Side-chain swaps in a minibinder against a peptidase C39-like protein

The starting design was a 63-residue minibinder, two helices joined by a loop, lying across the surface loops and short helical stretches of a peptidase C39-like domain-containing protein from Clostridia. All structures and binding outcomes here were estimated by computation, and none was measured.

Target sequence: MIERFNYRSNRDIDLGSEPINGQGTGSVSVCRYGLFPMSYNGCEIIAVYNLRLLLGTPRPLCDIAREIYPYGCLVFGVFGTHPYALKRYFNSNGLPVHMIKDYYMFRKVFAGKRYGILSFWNDTTVFKGLHTVCVENTPEGLKVYNRSNKKTEPVIYNSIDDYMDFGRFICGYYVD

Starting binder: SLEKIVEKIRSFLRPEMEKLFELMDDLNYFDDDNGDDEKRKEIEEKRRKIENRALFLIFLLSR

In silico complex, binder last:
Amino acid sequence: MIERFNYRSNRDIDLGSEPINGQGTGSVSVCRYGLFPMSYNGCEIIAVYNLRLLLGTPRPLCDIAREIYPYGCLVFGVFGTHPYALKRYFNSNGLPVHMIKDYYMFRKVFAGKRYGILSFWNDTTVFKGLHTVCVENTPEGLKVYNRSNKKTEPVIYNSIDDYMDFGRFICGYYVD
Amino acid sequence: SLEKIVEKIRSFLRPEMEKLFELMDDLNYFDDDNGDDEKRKEIEEKRRKIENRALFLIFLLSR
């Protein structure tokens, strides 16, 4: 019902071939997930989209959203997508992307990997909610895609701790 | 604005959502196996209750 209507609308929106940064801007901001524009709730869907682009196995954003919505969407999109739902998504799509719930274990494992996804509760006074981002280890540091609604470029941080600041880790994903 | 509506609903429902997250984690809700159907139904019922409250709040805040 909702996801079918959204799929038809979303598939007509050209997102280009670059990773999405700034979910509150550009073409992605008019895509829908649940009852809302993705500018409010799309970070998990966008993180999967960005990761798949970086892996060379791209999938249209509208297909990712349609596939995850039935099991992963929280409260008509008010809370976006449950971060653990991405585990189910990657498994059912046969991608070598694995979840770790323990923050210290994730940091240890991810230090030896290039691509991943980080999910945490954003407990700052400005953005209280779930936040999920595609991340990349680079020689310059941790590159974070779709850092915020407005930044149209990835942002580089010294570490996961520097990026998360006072956030509360939920889970992380790494790619073999 | 829609942003303010979403923020208010998130604020009202966040404690219940955190408890739902704990329940989903404890019961491995997102694993692929067909686990305990009664535990799965319990989570689905709790999801529906939160969703009904969210729809009511959307109605009230959208006027």
């Amino acid at each position: 019902m909702i996801e079918r209507f959204n799929y038809r609308s979303n598939r007509d929106i050209d997102l280009g071939s670059e990773p999405i940064n700034g979910q509150g801007t550009g073409s992605v901001s008019v895509c829908r997930y649940g009852l809302f524009p993705m500018s409010y709730n799309g970070c998990e869907i966008i993180a999967v989209y960005n990761l798949r682009l970086l892996l060379g196995t791209p999938r249209p954003l509208c297909d990712i959203a349609r596939e995850i919505y039935p099991y992963g969407c929280l409260v008509f999109g008010v809370f976006g997508t449950h971060p653990y739902a991405l585990k189910r998504y990657f498994n059912s799509n046969g991608l070598p992307v694995h979840m770790i719930k323990d923050y210290y274990m994730f940091r240890k494992v991810f230090a030896g990997k290039r691509y991943g996804i980080l999910s945490f509760w954003n407990d700052t006074t400005v953005f209280k909610g779930l936040h999920t981002v595609c991340v990349e280890n680079t020689p310059e540091g941790l590159k974070v895609y779709n850092r915020s609604n407005k930044k149209t470029e990835p942002v580089i941080y010294n570490s996961i701790d520097d990026y998360m600041d006072f956030g509360r880790f939920i889970c992380g994903y790494y790619v073999d | 604005s829609l942003e303010k509506i979403v923020e208010k609903i998130r604020s009202f429902l966040r404690p219940e959502m955190e408890k739902l997250f704990e329940l989903m984690d404890d019961l491995n809700y997102f694993d692929d196996d067909n686990g305990d159907d009664e535990k799965r139904k319990e989570i689905e019922e709790k999801r529906r209750k939160i969703e009904n409250r969210a729809l009511f709040l959307i109605f009230l805040l959208s006027r």

The first helix supplied most of the interface. Its Leu2 and Val6 lay against target Phe36, while its Ile9, Leu13, Met17 and Phe21 followed a hydrophobic target loop from Leu74 to Phe79. Binder Arg10 hydrogen-bonded to the target backbone. The connecting loop set Phe30 against target His82 and Tyr84, and the second helix covered target Val75 and Phe76.

Trial 1 swapped binder Glu18 to Gln and Phe30 to Leu, and the predicted verdict was an impaired binder. Leucine kept the contacts with target His82, Tyr84 and Ala85 but lost Tyr71, as did binder Arg47. Gln18 only grazed target Phe127. The larger ring probably filled its site better, though neither swap was tested alone.

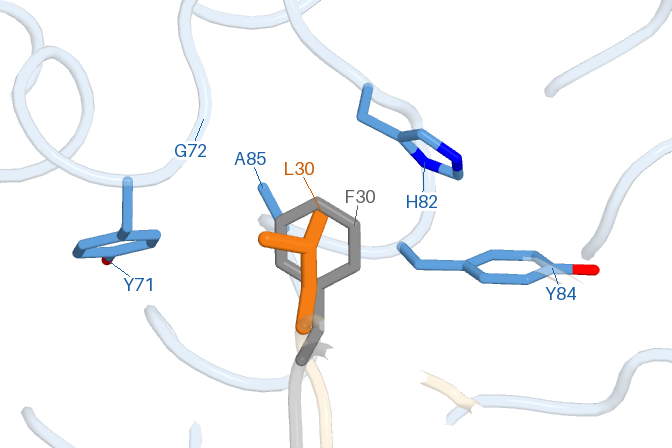
Phe30 to Leu, with the old side chain gray, the new one orange, and target residues including Tyr71, His82 and Tyr84 blue. Throughout, dashed lines are the polar contacts of just the one model drawn; the discussion ignores those that don't recur across predictions.

With Ile9 to Val and Glu51 to Ile in trial 2, the modelled complex seemed far more loosely bound. Ile9 had rested on target Val78, and Glu51, in the second helix, on target Phe76. The variant could not be placed reliably, so its contacts offered no explanation.

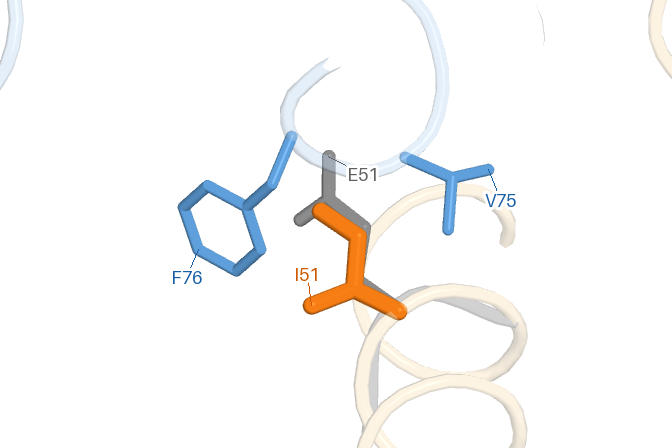
Glu51 to Ile beside target Val75 and Phe76.

In trial 3, grafting Leu13 to Glu and Met17 to Arg onto the working design greatly loosened its predicted grip. The old side chains had together covered target Leu74, Val75 and Phe79. No dependable pose emerged, plausibly because charged groups pay heavily for giving up water against such a nonpolar surface.

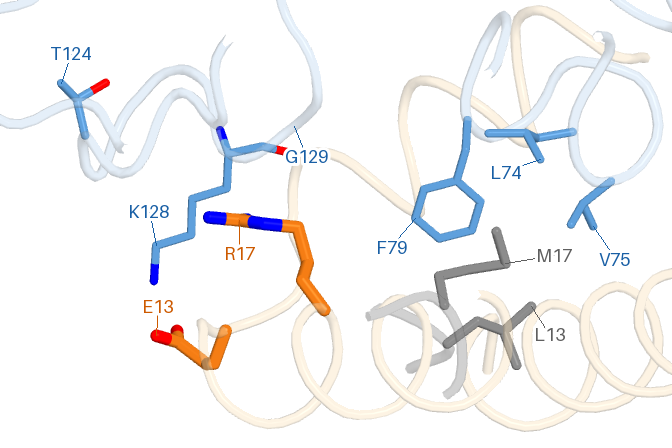
Leu13 to Glu and Met17 to Arg, laid onto the earlier pose near target Leu74, Val75 and Phe79.

Trial 4, Glu51 to Arg with Ile58 to Ala, seemed to hurt predicted binding. Arg51 touched target Val75 as well as Phe76, while Ala58 gave up a faint contact with target Leu35. These small differences did not clearly account for the decline.

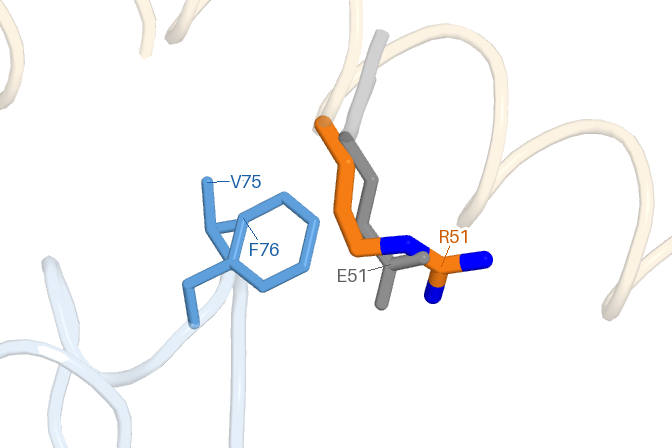
Glu51 to Arg beside target Val75 and Phe76.

I judged trial 5, Arg10 to Phe with Glu51 to Ala, a heavy loser for predicted binding. Arg10 had hydrogen-bonded to the backbone of target Tyr40 and Val78, which a phenyl ring cannot do, and alanine offered target Phe76 less surface. Either could have mattered, but the variant's placement was too uncertain to tell.

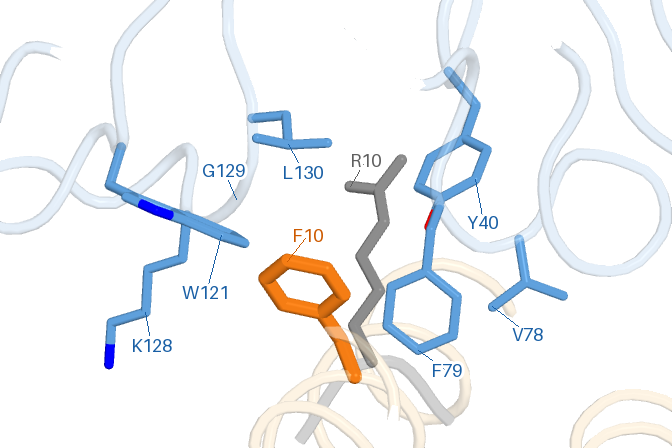
Arg10 to Phe near target Tyr40, Val78 and Phe79.

For trial 6, Arg10 to Asn with Glu51 to Ser, the computed verdict was a weaker binder. Asn10 still hydrogen-bonded to target Tyr40 and the Val78 backbone, and Ser51 still met target Phe76. However, binder Leu2 and Glu3 left target Tyr40 as Val6 reached it, and binder Ile9 left target Val78, suggesting a less favorable seating of the first helix.

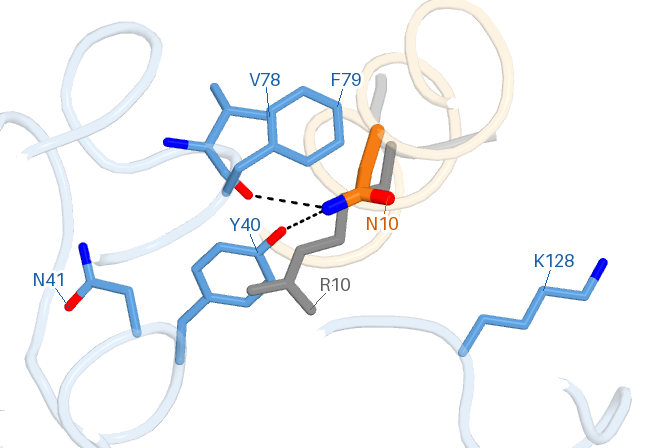
Arg10 to Asn near target Tyr40, Val78 and Phe79.

With Asp31 to Glu and Arg47 to His in trial 7, the modelled complex seemed more tightly bound. Glu31, in the loop, preserved the salt bridge to target Lys87. On the second helix, Arg47 had hydrogen-bonded to the backbone of target Tyr71 and Cys73, whereas His47 bonded to that of Val75. The compact ring may have suited this loop, or the longer acid may have reached its partner more easily. Both swaps entered the working design.

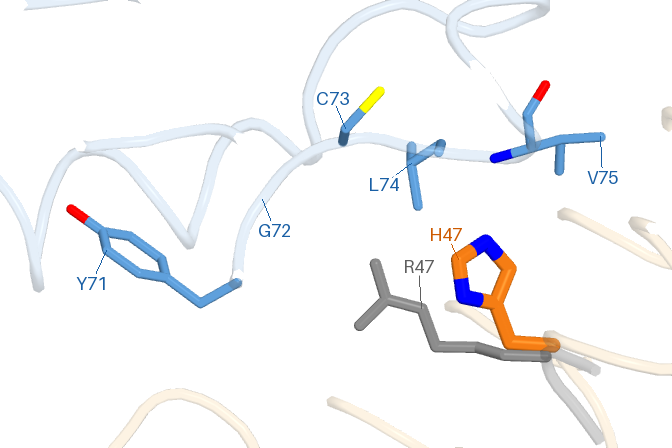
Arg47 to His beside target Tyr71, Cys73 and Val75.

Grafting Met17 to Asp and Asp32 to Tyr onto that design in trial 8 sharply weakened its predicted grip. No trustworthy pose was found. Binder Asp32 had only brushed target Arg88, so the likelier cause was the carboxylate at position 17, facing target Leu74, Val75 and Phe79.

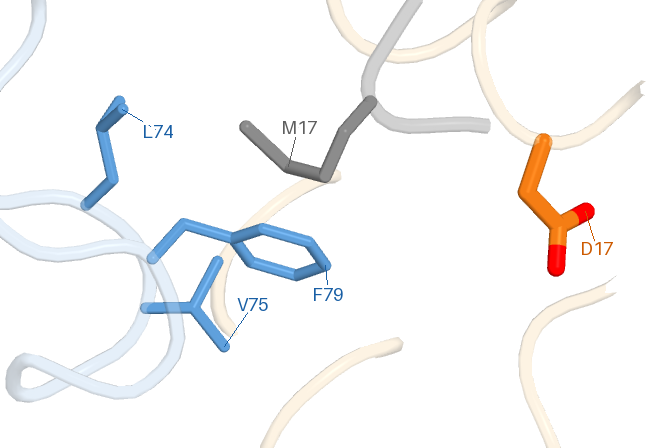
Met17 to Asp, laid onto the earlier pose near target Leu74, Val75 and Phe79.

Trial 9, Leu2 to Glu with Phe59 to Arg, seemed to matter little for predicted binding. Position 2 traded packing against target Phe36 and Tyr40 for a salt bridge to target Arg32 and contact with Pro37, apparently an even exchange. Position 59 had no steady partner before or after. Neither swap was kept.

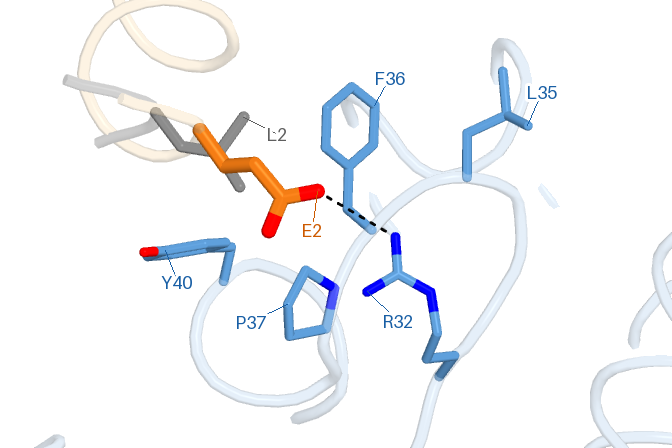
Leu2 to Glu among target Arg32, Phe36, Pro37 and Tyr40.

I rated trial 10, Met17 to Gly with Glu51 to Lys, about neutral for predicted binding. Glycine surrendered most of the methionine's packing, but binder Met24 picked up target Leu74, perhaps compensating. Lys51 held target Phe76 and lost Val75. Emptying position 17 appeared easier to tolerate than charging it. The working design stayed as it was.

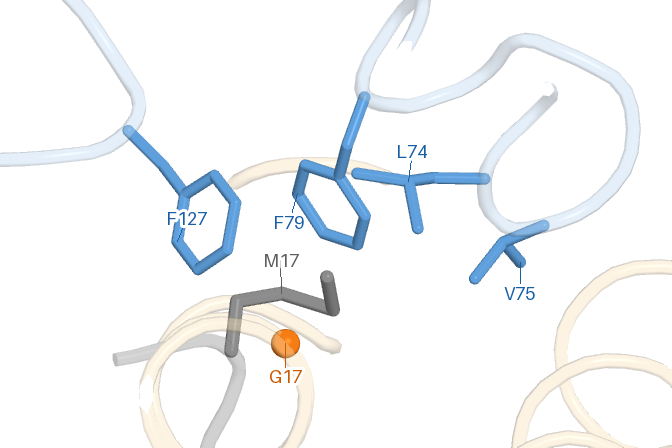
Met17 to Gly near target Leu74, Val75, Phe79 and Phe127.

Trial 11 swapped Arg10 to Lys and Glu51 to Met, and the predicted verdict was a badly impaired binder. Lys10 lay against target Val78 and Phe79 without arginine's two backbone hydrogen bonds, while Met51 kept the contacts with target Val75 and Phe76. The missing bonds were the visible loss, but their effect could not be separated from that of replacing Glu51.

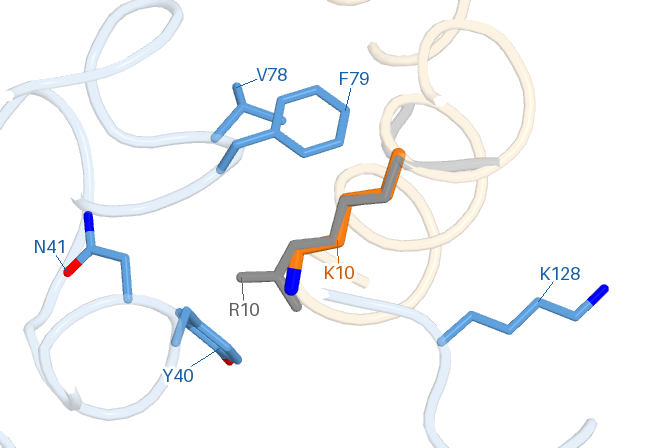
Arg10 to Lys near target Tyr40, Val78 and Phe79.

With Glu3 to Ile and Arg14 to Ala in trial 12, the modelled complex seemed about as tightly bound. Ile3 stayed on target Tyr40. Ala14 lost contact with target Trp121 and a salt bridge to Asp123, but also escaped the like charge of target Arg168, a possible offset. Binder Arg10 lost both backbone hydrogen bonds, suggesting they were not indispensable. Neither swap was retained.

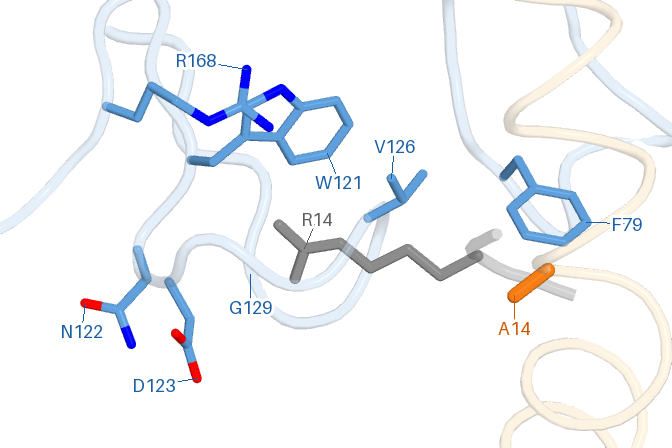
Arg14 to Ala near target Trp121, Asp123 and Arg168.

In trial 13, grafting Met17 to Gly and Glu31 to Asp onto the working design left its predicted grip essentially unchanged. Gly17 again only skimmed target Phe79 and Phe127, and Asp31 maintained the bridge to target Lys87. This hinted that His47 mattered more in trial 7, although the accompanying glycine prevented a clean comparison. The swaps were dropped.

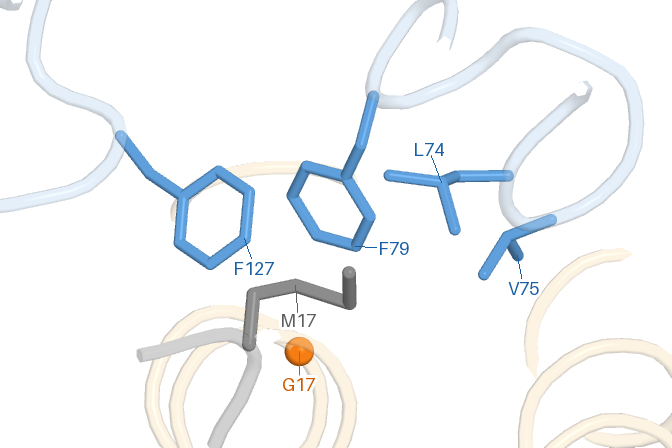
Met17 to Gly beside target Leu74, Val75, Phe79 and Phe127.

Trial 14, Glu3 to Val with Glu51 to Arg, appeared to hurt computed binding. Val3 still met target Tyr40, and Arg51 still met target Val75 and Phe76, so the contacts left the result unexplained. Both variants carrying Arg51 had now fared worse.

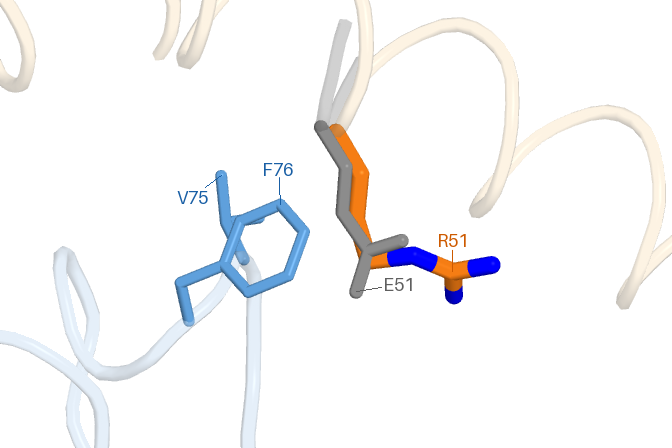
Glu51 to Arg next to target Val75 and Phe76.

I called trial 15, Leu2 to Glu with Asp25 to Ala, a winner for predicted binding. Glu2 again paired with target Arg32 and touched Pro37. Ala25, late in the first helix, stayed on target Tyr84 but lost the salt bridge to Lys101. Binder Phe21 gained a backbone hydrogen bond to target His82 and contact with Ile170, and binder Met24 reached target Leu74, although Met17 left target Val75. Since Glu2 had appeared in a neutral pair, alanine was the likelier contributor, perhaps letting the helix settle closer. Both swaps were carried forward.

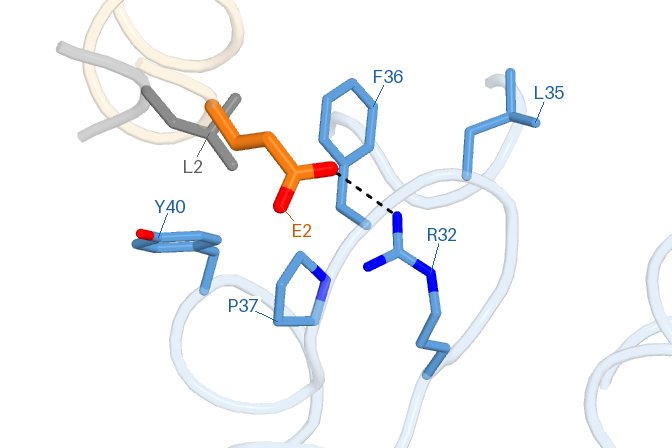
Leu2 to Glu near target Arg32, Phe36, Pro37 and Tyr40.

For trial 16, Arg10 to Lys with Arg14 to Ser, the computed verdict was an equivalent binder. Lys10 again lost the backbone hydrogen bonds while staying against target Val78 and Phe79, and position 14 was peripheral with either residue. New contacts from binder Val6 to target Val78, and from binder Met17 and Phe21 to target Phe127, may have compensated. Lysine alone therefore seemed unlikely to explain trial 11. Neither swap was adopted.

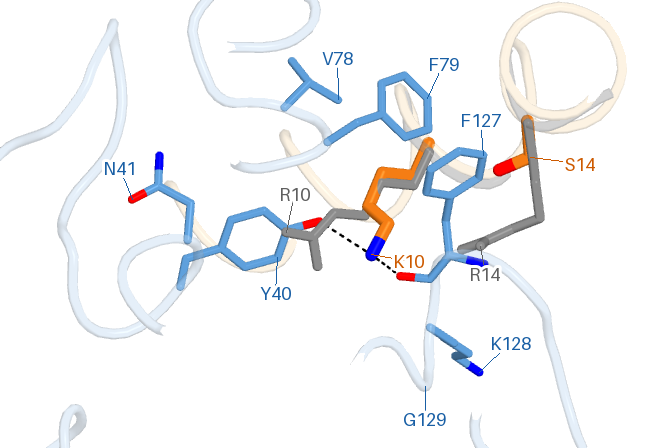
Arg10 to Lys and Arg14 to Ser near target Tyr40, Val78, Phe79 and Phe127.

The best design came from trial 15 and carried Leu2 to Glu, Asp25 to Ala, Asp31 to Glu and Arg47 to His. Its predicted binding was far better than the starting design's, and its interface was modelled with confidence.

Final binder: SEEKIVEKIRSFLRPEMEKLFELMADLNYFEDDNGDDEKRKEIEEKHRKIENRALFLIFLLSR

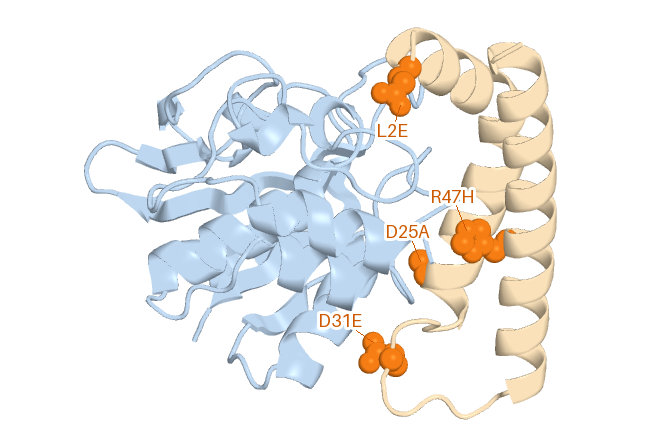
The final complex, with the target pale blue, the binder pale orange and side chains that differ from the start as orange spheres.

Overall, the predictions favored a nonpolar binder face: Ile5, Val6 and Ile58 against target Phe36, and Ile9, Leu13, Met17, Met24, Ile50 and Leu55 around the target loop from Leu74 to Phe79. The binder's aromatic Phe21 and Phe30 covered the region around target His82. The favored pairs of swaps put a small alanine at 25 with a glutamate at 2 facing target Arg32, and a histidine at 47 on the target Val75 backbone with an acid at 31 facing target Lys87.

The predictions also favored keeping binder Arg10 and Glu51. Every pair that replaced Glu51 fared worse except the one with lysine there, and Arg10 was replaced without cost only once, by lysine with Glu51 intact. Binder positions 14 and 17 tolerated small residues. The clearest thing to avoid was charge against the hydrophobic loop at position 17, and possibly 13, with shrinking binder Ile9 or Phe30 also suspect, though each of these warnings rested on paired swaps.